Reshaping a minibinder for a cytidyltransferase-like protein

The surface this binder covers is a patchwork of loops and short stretches of helix, where exposed hydrophobic side chains lie among acidic and basic ones. It belongs to a cytidyltransferase-like domain-containing protein from the Microgenomates group. Nothing here is measured: the structures are computed, and every effect on binding is a judgement drawn from a predicted interface.

The target sequence: MKQYQEVLFIGRFQPLHLGHLDCMEHALSTSERVTVVIGSINLVDELANPWTYAQRRQMWERVIVERGWGERVRIVGVNDYMDDDEKWAKEILVQAPEAEAVYGHNQWTNDTLAKYGGLVVEEPGLLRREELEGTLIRAIMREGKDGWEERVPTELHELLRGWSLNQA

The starting binder, 64 residues with two helices: MTPLGRLAADLKFQEDMYLMSREIRKFADQAKASGSEEEKKELIERIERVIDRMEKRIDMYLEQ

On the binder's first helix, E15 lies against target L47 and A48, hydrogen bonds to target T135 and forms a salt bridge with target R138. On the second, R46 and R49 pair with target D83, while R53 rests on target M82. Each round makes replacements in the best design so far, the incumbent, and is compared with it.

Round 1. E15F+E23Y is predicted to diminish binding. Two glutamates on the first helix become aromatic: E15, with its polar links to target T135 and R138, and E23, which lies against target M82. Phenylalanine can supply neither of E15's links, a plausible cause, but the variant has no reliable placement and either replacement could contribute. The starting design stays.

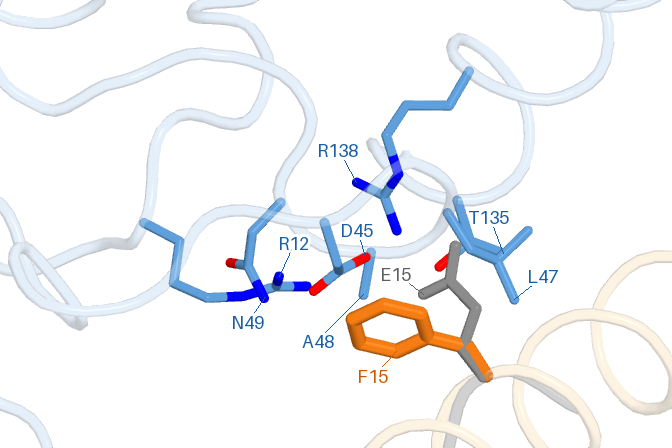
E15F laid onto the earlier pose, with the old side chain gray, the new one orange and target residues including L47, T135 and R138 blue. The close-ups each come from a single predicted structure, whose polar contacts are dashed; a bond that most other predictions lack is treated as absent in the text.

Round 2. With E15D+R46K+R53Y, the modelled interaction gets weaker. The first two replacements keep their charges but shorten the reach toward target R138 and D83, respectively, and the third puts a ring where arginine meets target M82. Correct charge may not be enough without correct length, although the complex is too uncertain to show which contacts survive.

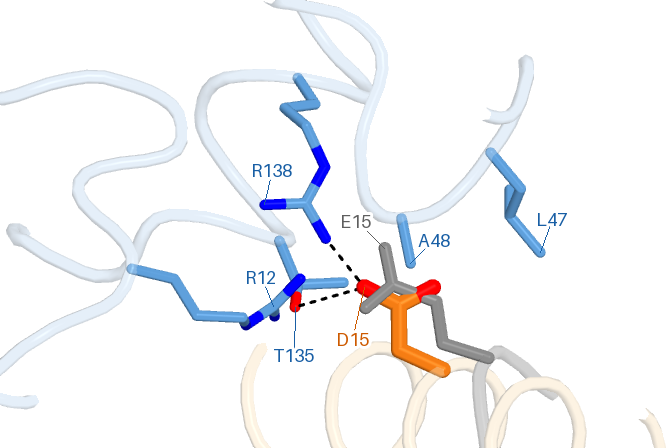
E15D with target R12, L47, A48, T135 and R138.

Round 3. L4Y+E15R is predicted to bind far worse. Binder L4, early in the first helix, leans on target E131 and L136, and tyrosine asks for more room there. Arginine at binder position 15 would face the positive charge of target R138. Repulsion is a reasonable inference, but no dependable structure emerges to confirm it.

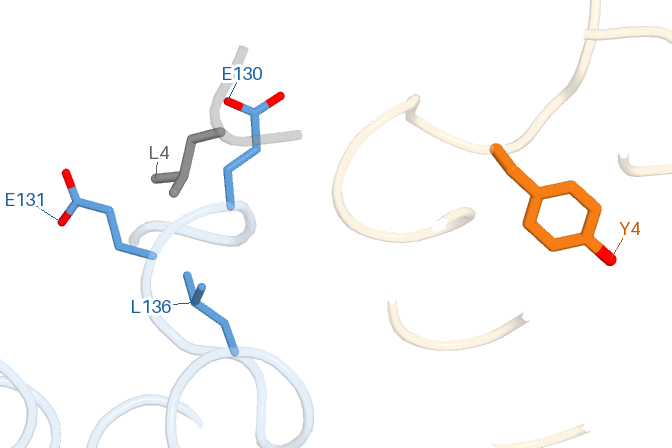
L4Y overlaid on the earlier pose, beside target E130, E131 and L136.

Round 4. M1K+L4E is predicted to boost binding and becomes the incumbent. Binder E4 keeps the leucine's contact with target L136 and adds a salt bridge to target R151, whereas K1 only grazes target E130, replacing a methionine with no stable partner. Binder L7 also settles against target L136, A8 meets target E133, and E15 pairs with target R12. The bridge to R151 is an attractive explanation, though the two replacements are not tested apart.

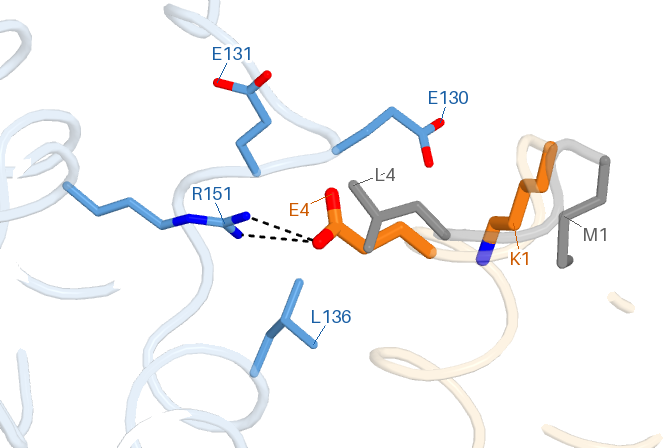
M1K+L4E with target E130, E131, L136 and R151.

Round 5. L11A weakens the modelled interaction and is dropped. This first-helix leucine rests on target T135, while alanine only brushes target T135, A139 and R142. The binder shifts: L7 finds target A139 and I140, and E15 pairs with target R142, but T2 lets go of target E130 and E4 leaves target L136. The leucine's bulk seems to help seat the helix.

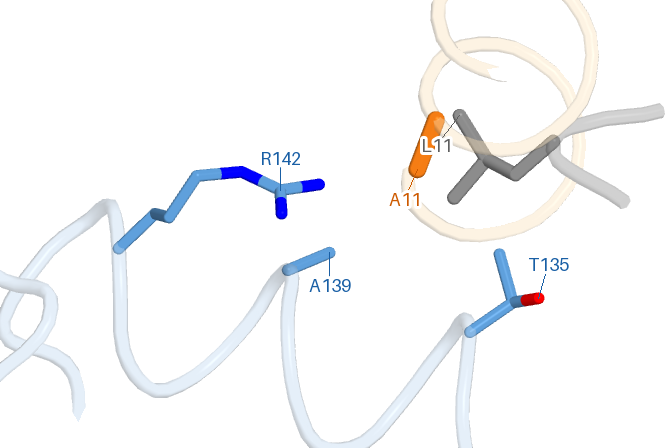
L11A beside target T135, A139 and R142.

Round 6. E15Y+R49Y brings a large fall in predicted binding. In the incumbent, E15 bridges to target R12 and R138, and R49 holds target D83 by both side chain and backbone. Tyrosine is uncharged, so salt bridges are presumably lost from both helices at once. The variant cannot be placed reliably, and each replacement's share is unknown.

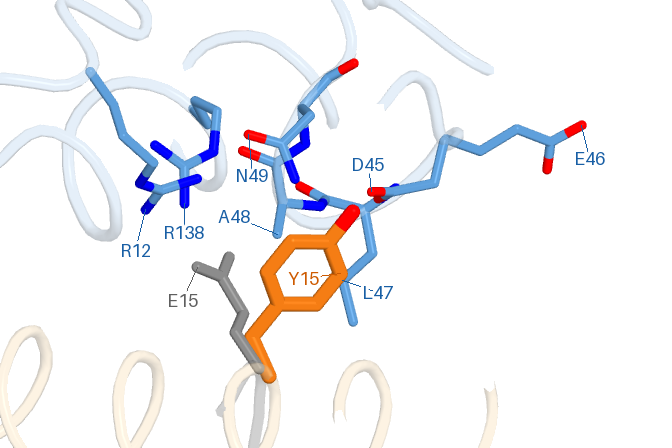
E15Y laid onto the earlier pose, among target residues including R12, L47, A48 and R138.

Round 7. Q30E makes the modelled interaction stronger, and it is carried forward. Neither glutamine nor glutamate at this first-helix position makes lasting contact with the target. The only change noted elsewhere is that binder E15 stops pressing against target T135 while keeping its hydrogen bond. The contacts do not explain the gain.

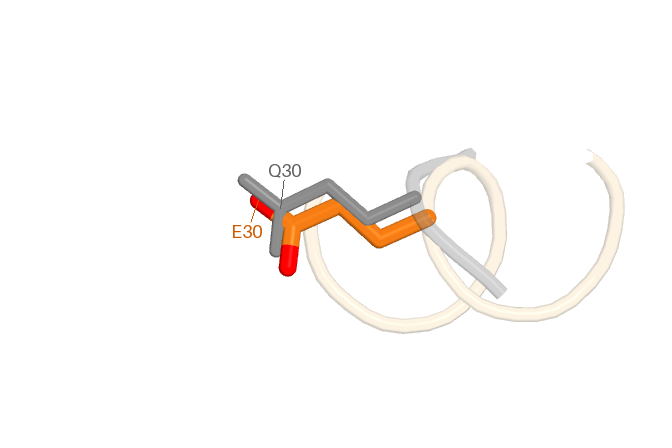
Q30E, with no target residue close enough to draw.

Round 8. T2S leaves predicted binding about the same. In the binder's opening loop, threonine both hydrogen bonds to target E130 and nestles against it. Serine keeps the hydroxyl and the bond but loses the snug contact, suggesting that threonine's methyl group adds little. The incumbent keeps T2.

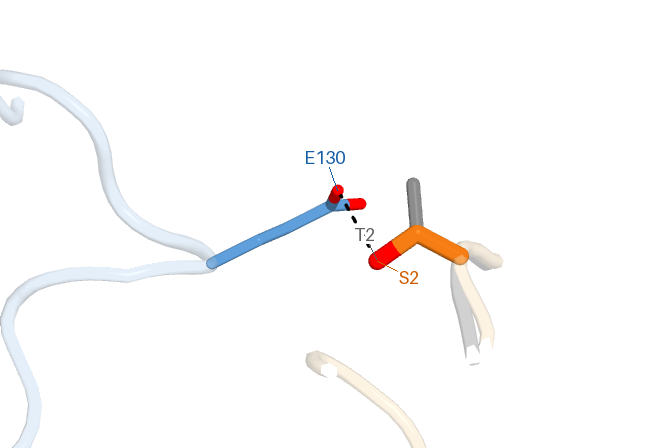
T2S next to target E130.

Round 9. After E4M, the modelled interaction is far weaker. Methionine lies against target E131 and L136, much as the original leucine does, but cannot pair with target R151. Binder L7 loses target L136, and A8 loses target E133. This single replacement suggests that the salt bridge is well worth the cost of having binder E4 near the like charge of target E131.

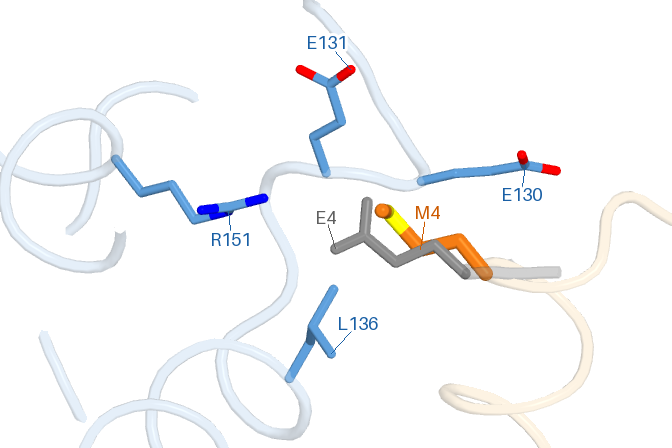
E4M with target E130, E131, L136 and R151.

Round 10. E4D+L7N+R53M is predicted to diminish binding sharply. Aspartate shortens the acid that reaches target R151, and asparagine puts a polar group where leucine meets target L136. Methionine lacks the group with which binder R53 bonds to the backbone of target M82 and pairs with target D85. Any of these could hurt, and there is no trustworthy pose to separate them.

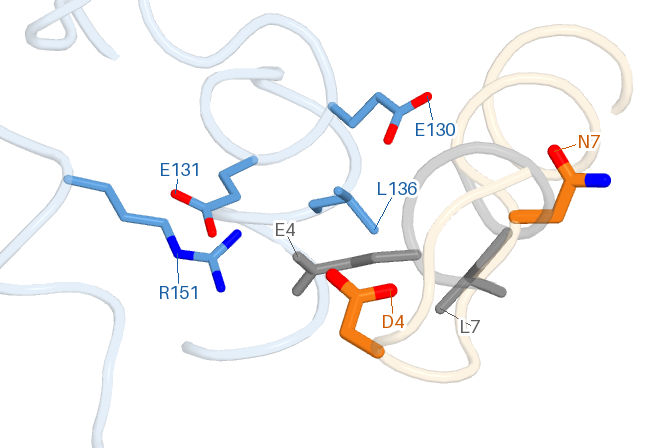
E4D+L7N overlaid on the earlier pose, near target E130, E131, L136 and R151.

Round 11. The E15D+Y18L+L19S variant is expected to bind far worse. All three positions face one target loop: binder E15 touches target L47 and A48, Y18 covers target D45 and L47, and L19 meets target A48. Smaller side chains may leave that loop poorly covered, and aspartate may fall short of target T135 and R138. With the binder's placement unresolved, both ideas remain guesses.

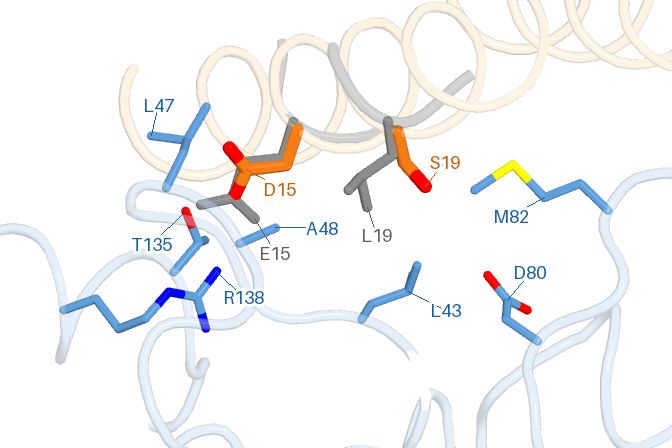
E15D+L19S laid onto the earlier pose, with target residues including L47, A48, T135 and R138.

Round 12. R53A lowers predicted binding, so the arginine stays. From the second helix, R53 lies along target M82, hydrogen bonds to its backbone and forms a salt bridge with target D85. Alanine retains only a glancing contact with that methionine. The site appears to suit arginine's combination of a long hydrocarbon stem and a charged, hydrogen-bonding tip.

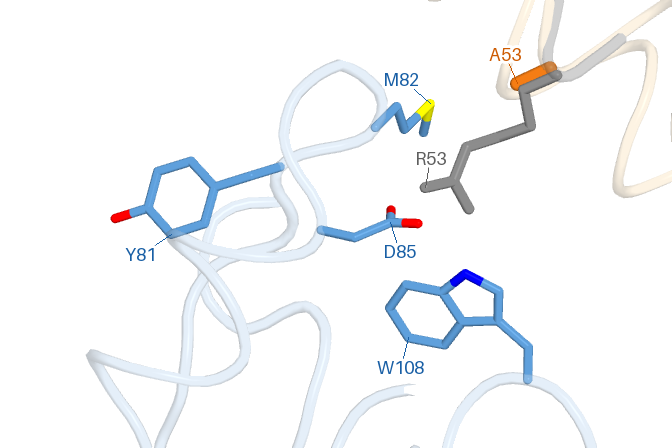
R53A with target Y81, M82, D85 and W108.

Round 13. With D10E, the modelled interaction is essentially unchanged. This first-helix position has no stable target partner with either acid, so an extra methylene under the same charge apparently has little to act on. The replacement is not kept.

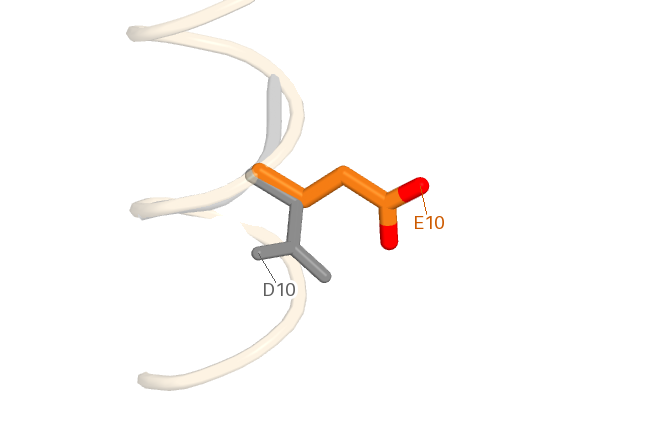
D10E, with no target residue near enough to appear.

Round 14. D59E is predicted to bind about as well as the incumbent, which stays. The residue sits late in the second helix and engages the target neither before nor after. A level result fits a conservative swap outside the interface.

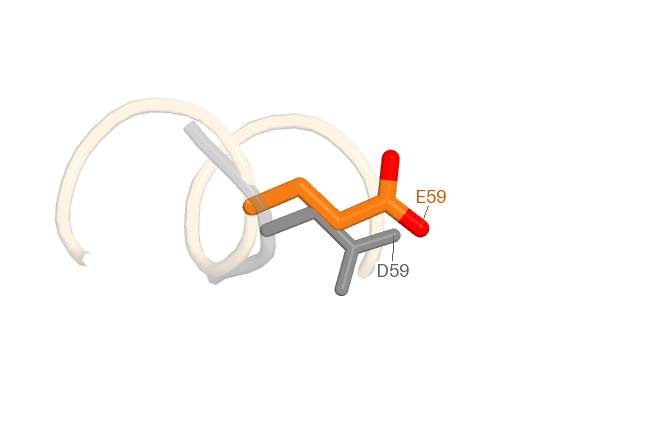
D59E, with no target residue within drawing distance.

Round 15. K56R is predicted to bind worse and is set aside. Both side chains are positive, and neither holds on to the target from this second-helix position. Binder E15 regains its close fit against target T135, but nothing in the contacts accounts for the decline.

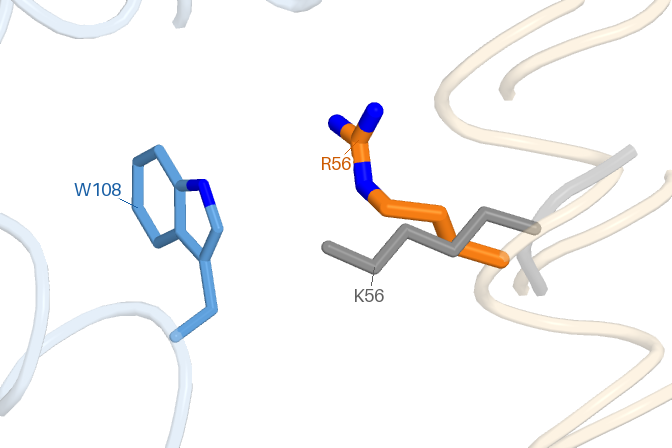
K56R with target W108.

Round 16. K1E+R46V+K56E makes the modelled interaction much weaker. Valine gives up binder R46's salt bridge and contact with target D83, while position 1 still only skims target E130 and position 56 remains unengaged. Binder F27 also loses target D83, and A8 loses target E133. The missing bridge is the obvious suspect, but the three replacements together also make the binder much more negative, which may suit these acidic patches poorly.

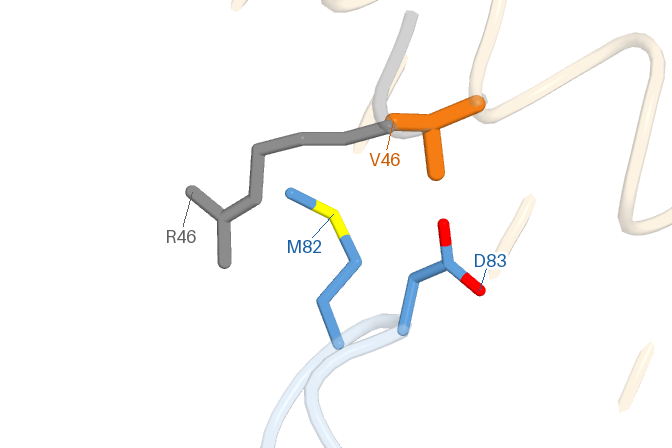
R46V beside target M82 and D83.

Round 17. A8R is predicted to diminish binding greatly. Alanine on the first helix sits against target E133 and L136, and arginine touches the same pair without forming a salt bridge to the glutamate. The contacts alone do not explain so large a loss. One possibility is that a long, charged side chain fits badly where the helix runs close to the target.

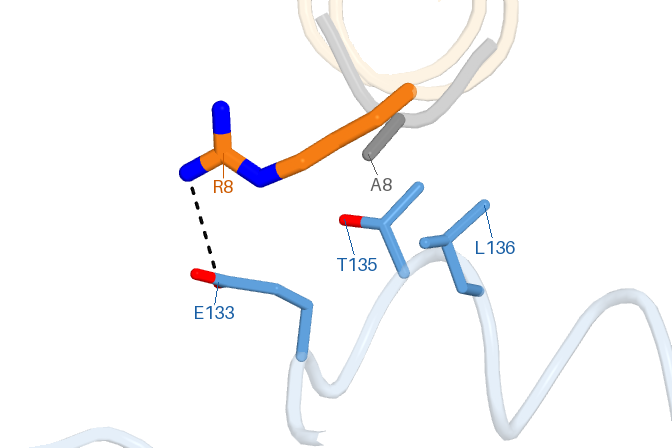
A8R with target E133, T135 and L136.

Round 18. With K12N+Y18K+E55L, the modelled interaction gets stronger, and all three replacements are kept. On the first helix, N12 fits against target T135, which lysine only brushes. K18 gives up tyrosine's contact with target D45 and scarcely reaches target L47, and binder L19 leaves target A48. Position 55, on the second helix, has no lasting contact either way. The closer fit of N12 may help, but no single replacement can take the credit.

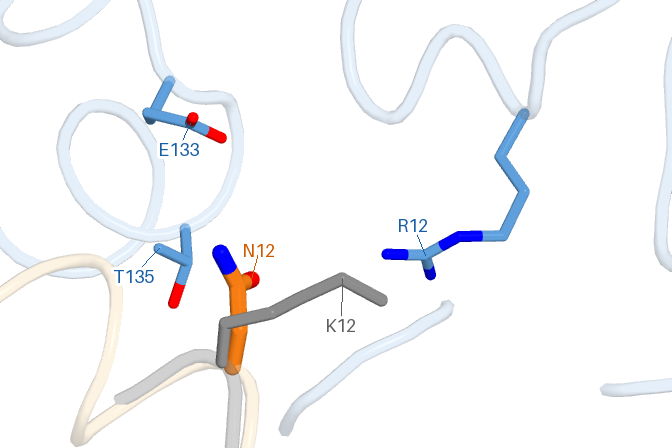
K12N with target R12, E133 and T135.

The best design overall is this last incumbent, carrying M1K+L4E+K12N+Y18K+Q30E+E55L. It is predicted to bind far better than the start, and its interface is modelled with confidence.

Its sequence: KTPEGRLAADLNFQEDMKLMSREIRKFADEAKASGSEEEKKELIERIERVIDRMLKRIDMYLEQ

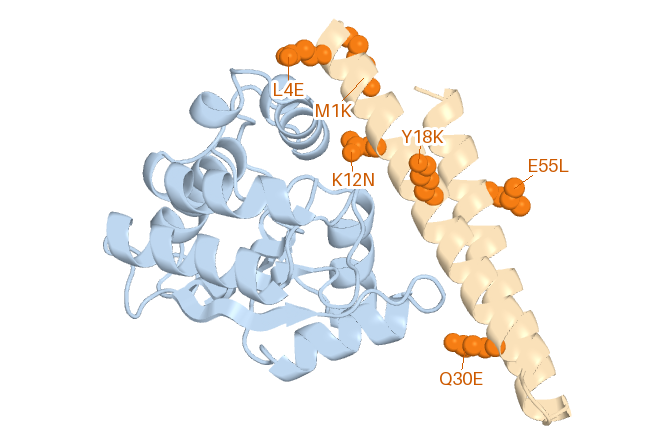
The whole final complex, with the target pale blue, the binder pale orange and side chains that differ from the start as orange spheres.

So what does this target want? Along the binder's first helix, the predictions favor glutamates facing the target's arginines: E4 for target R151, and E15 for target R138 and T135. The evidence is most direct for E4. Every variant that replaces E15 fares worse, though each carries other changes too. Between these acids, the favored pattern is leucine at 7 against target L136, a small alanine at 8 and a full-sized leucine at 11 against target T135, which binder N12 also touches. At binder position 2, either threonine or serine supplies a hydroxyl for target E130.

On the second helix, the predictions favor arginines facing the target's acids: R46 and R49 for target D83, and R53 for target D85 and the backbone of M82, with only R53 tested alone. Binder E23, F27 and V50 fill in around target M82 and D83. An aromatic residue at binder position 18 appears dispensable, at least alongside its companion replacements, and glutamate is preferred at 30 for no visible reason.

The predictions argue against neutralizing, reversing or shortening the side chains that form salt bridges, against trimming binder L11 to alanine, and against arginine at binder positions 8 and 56. They favor matched charges with enough reach, supported by hydrophobic side chains sized to the space between binder and target.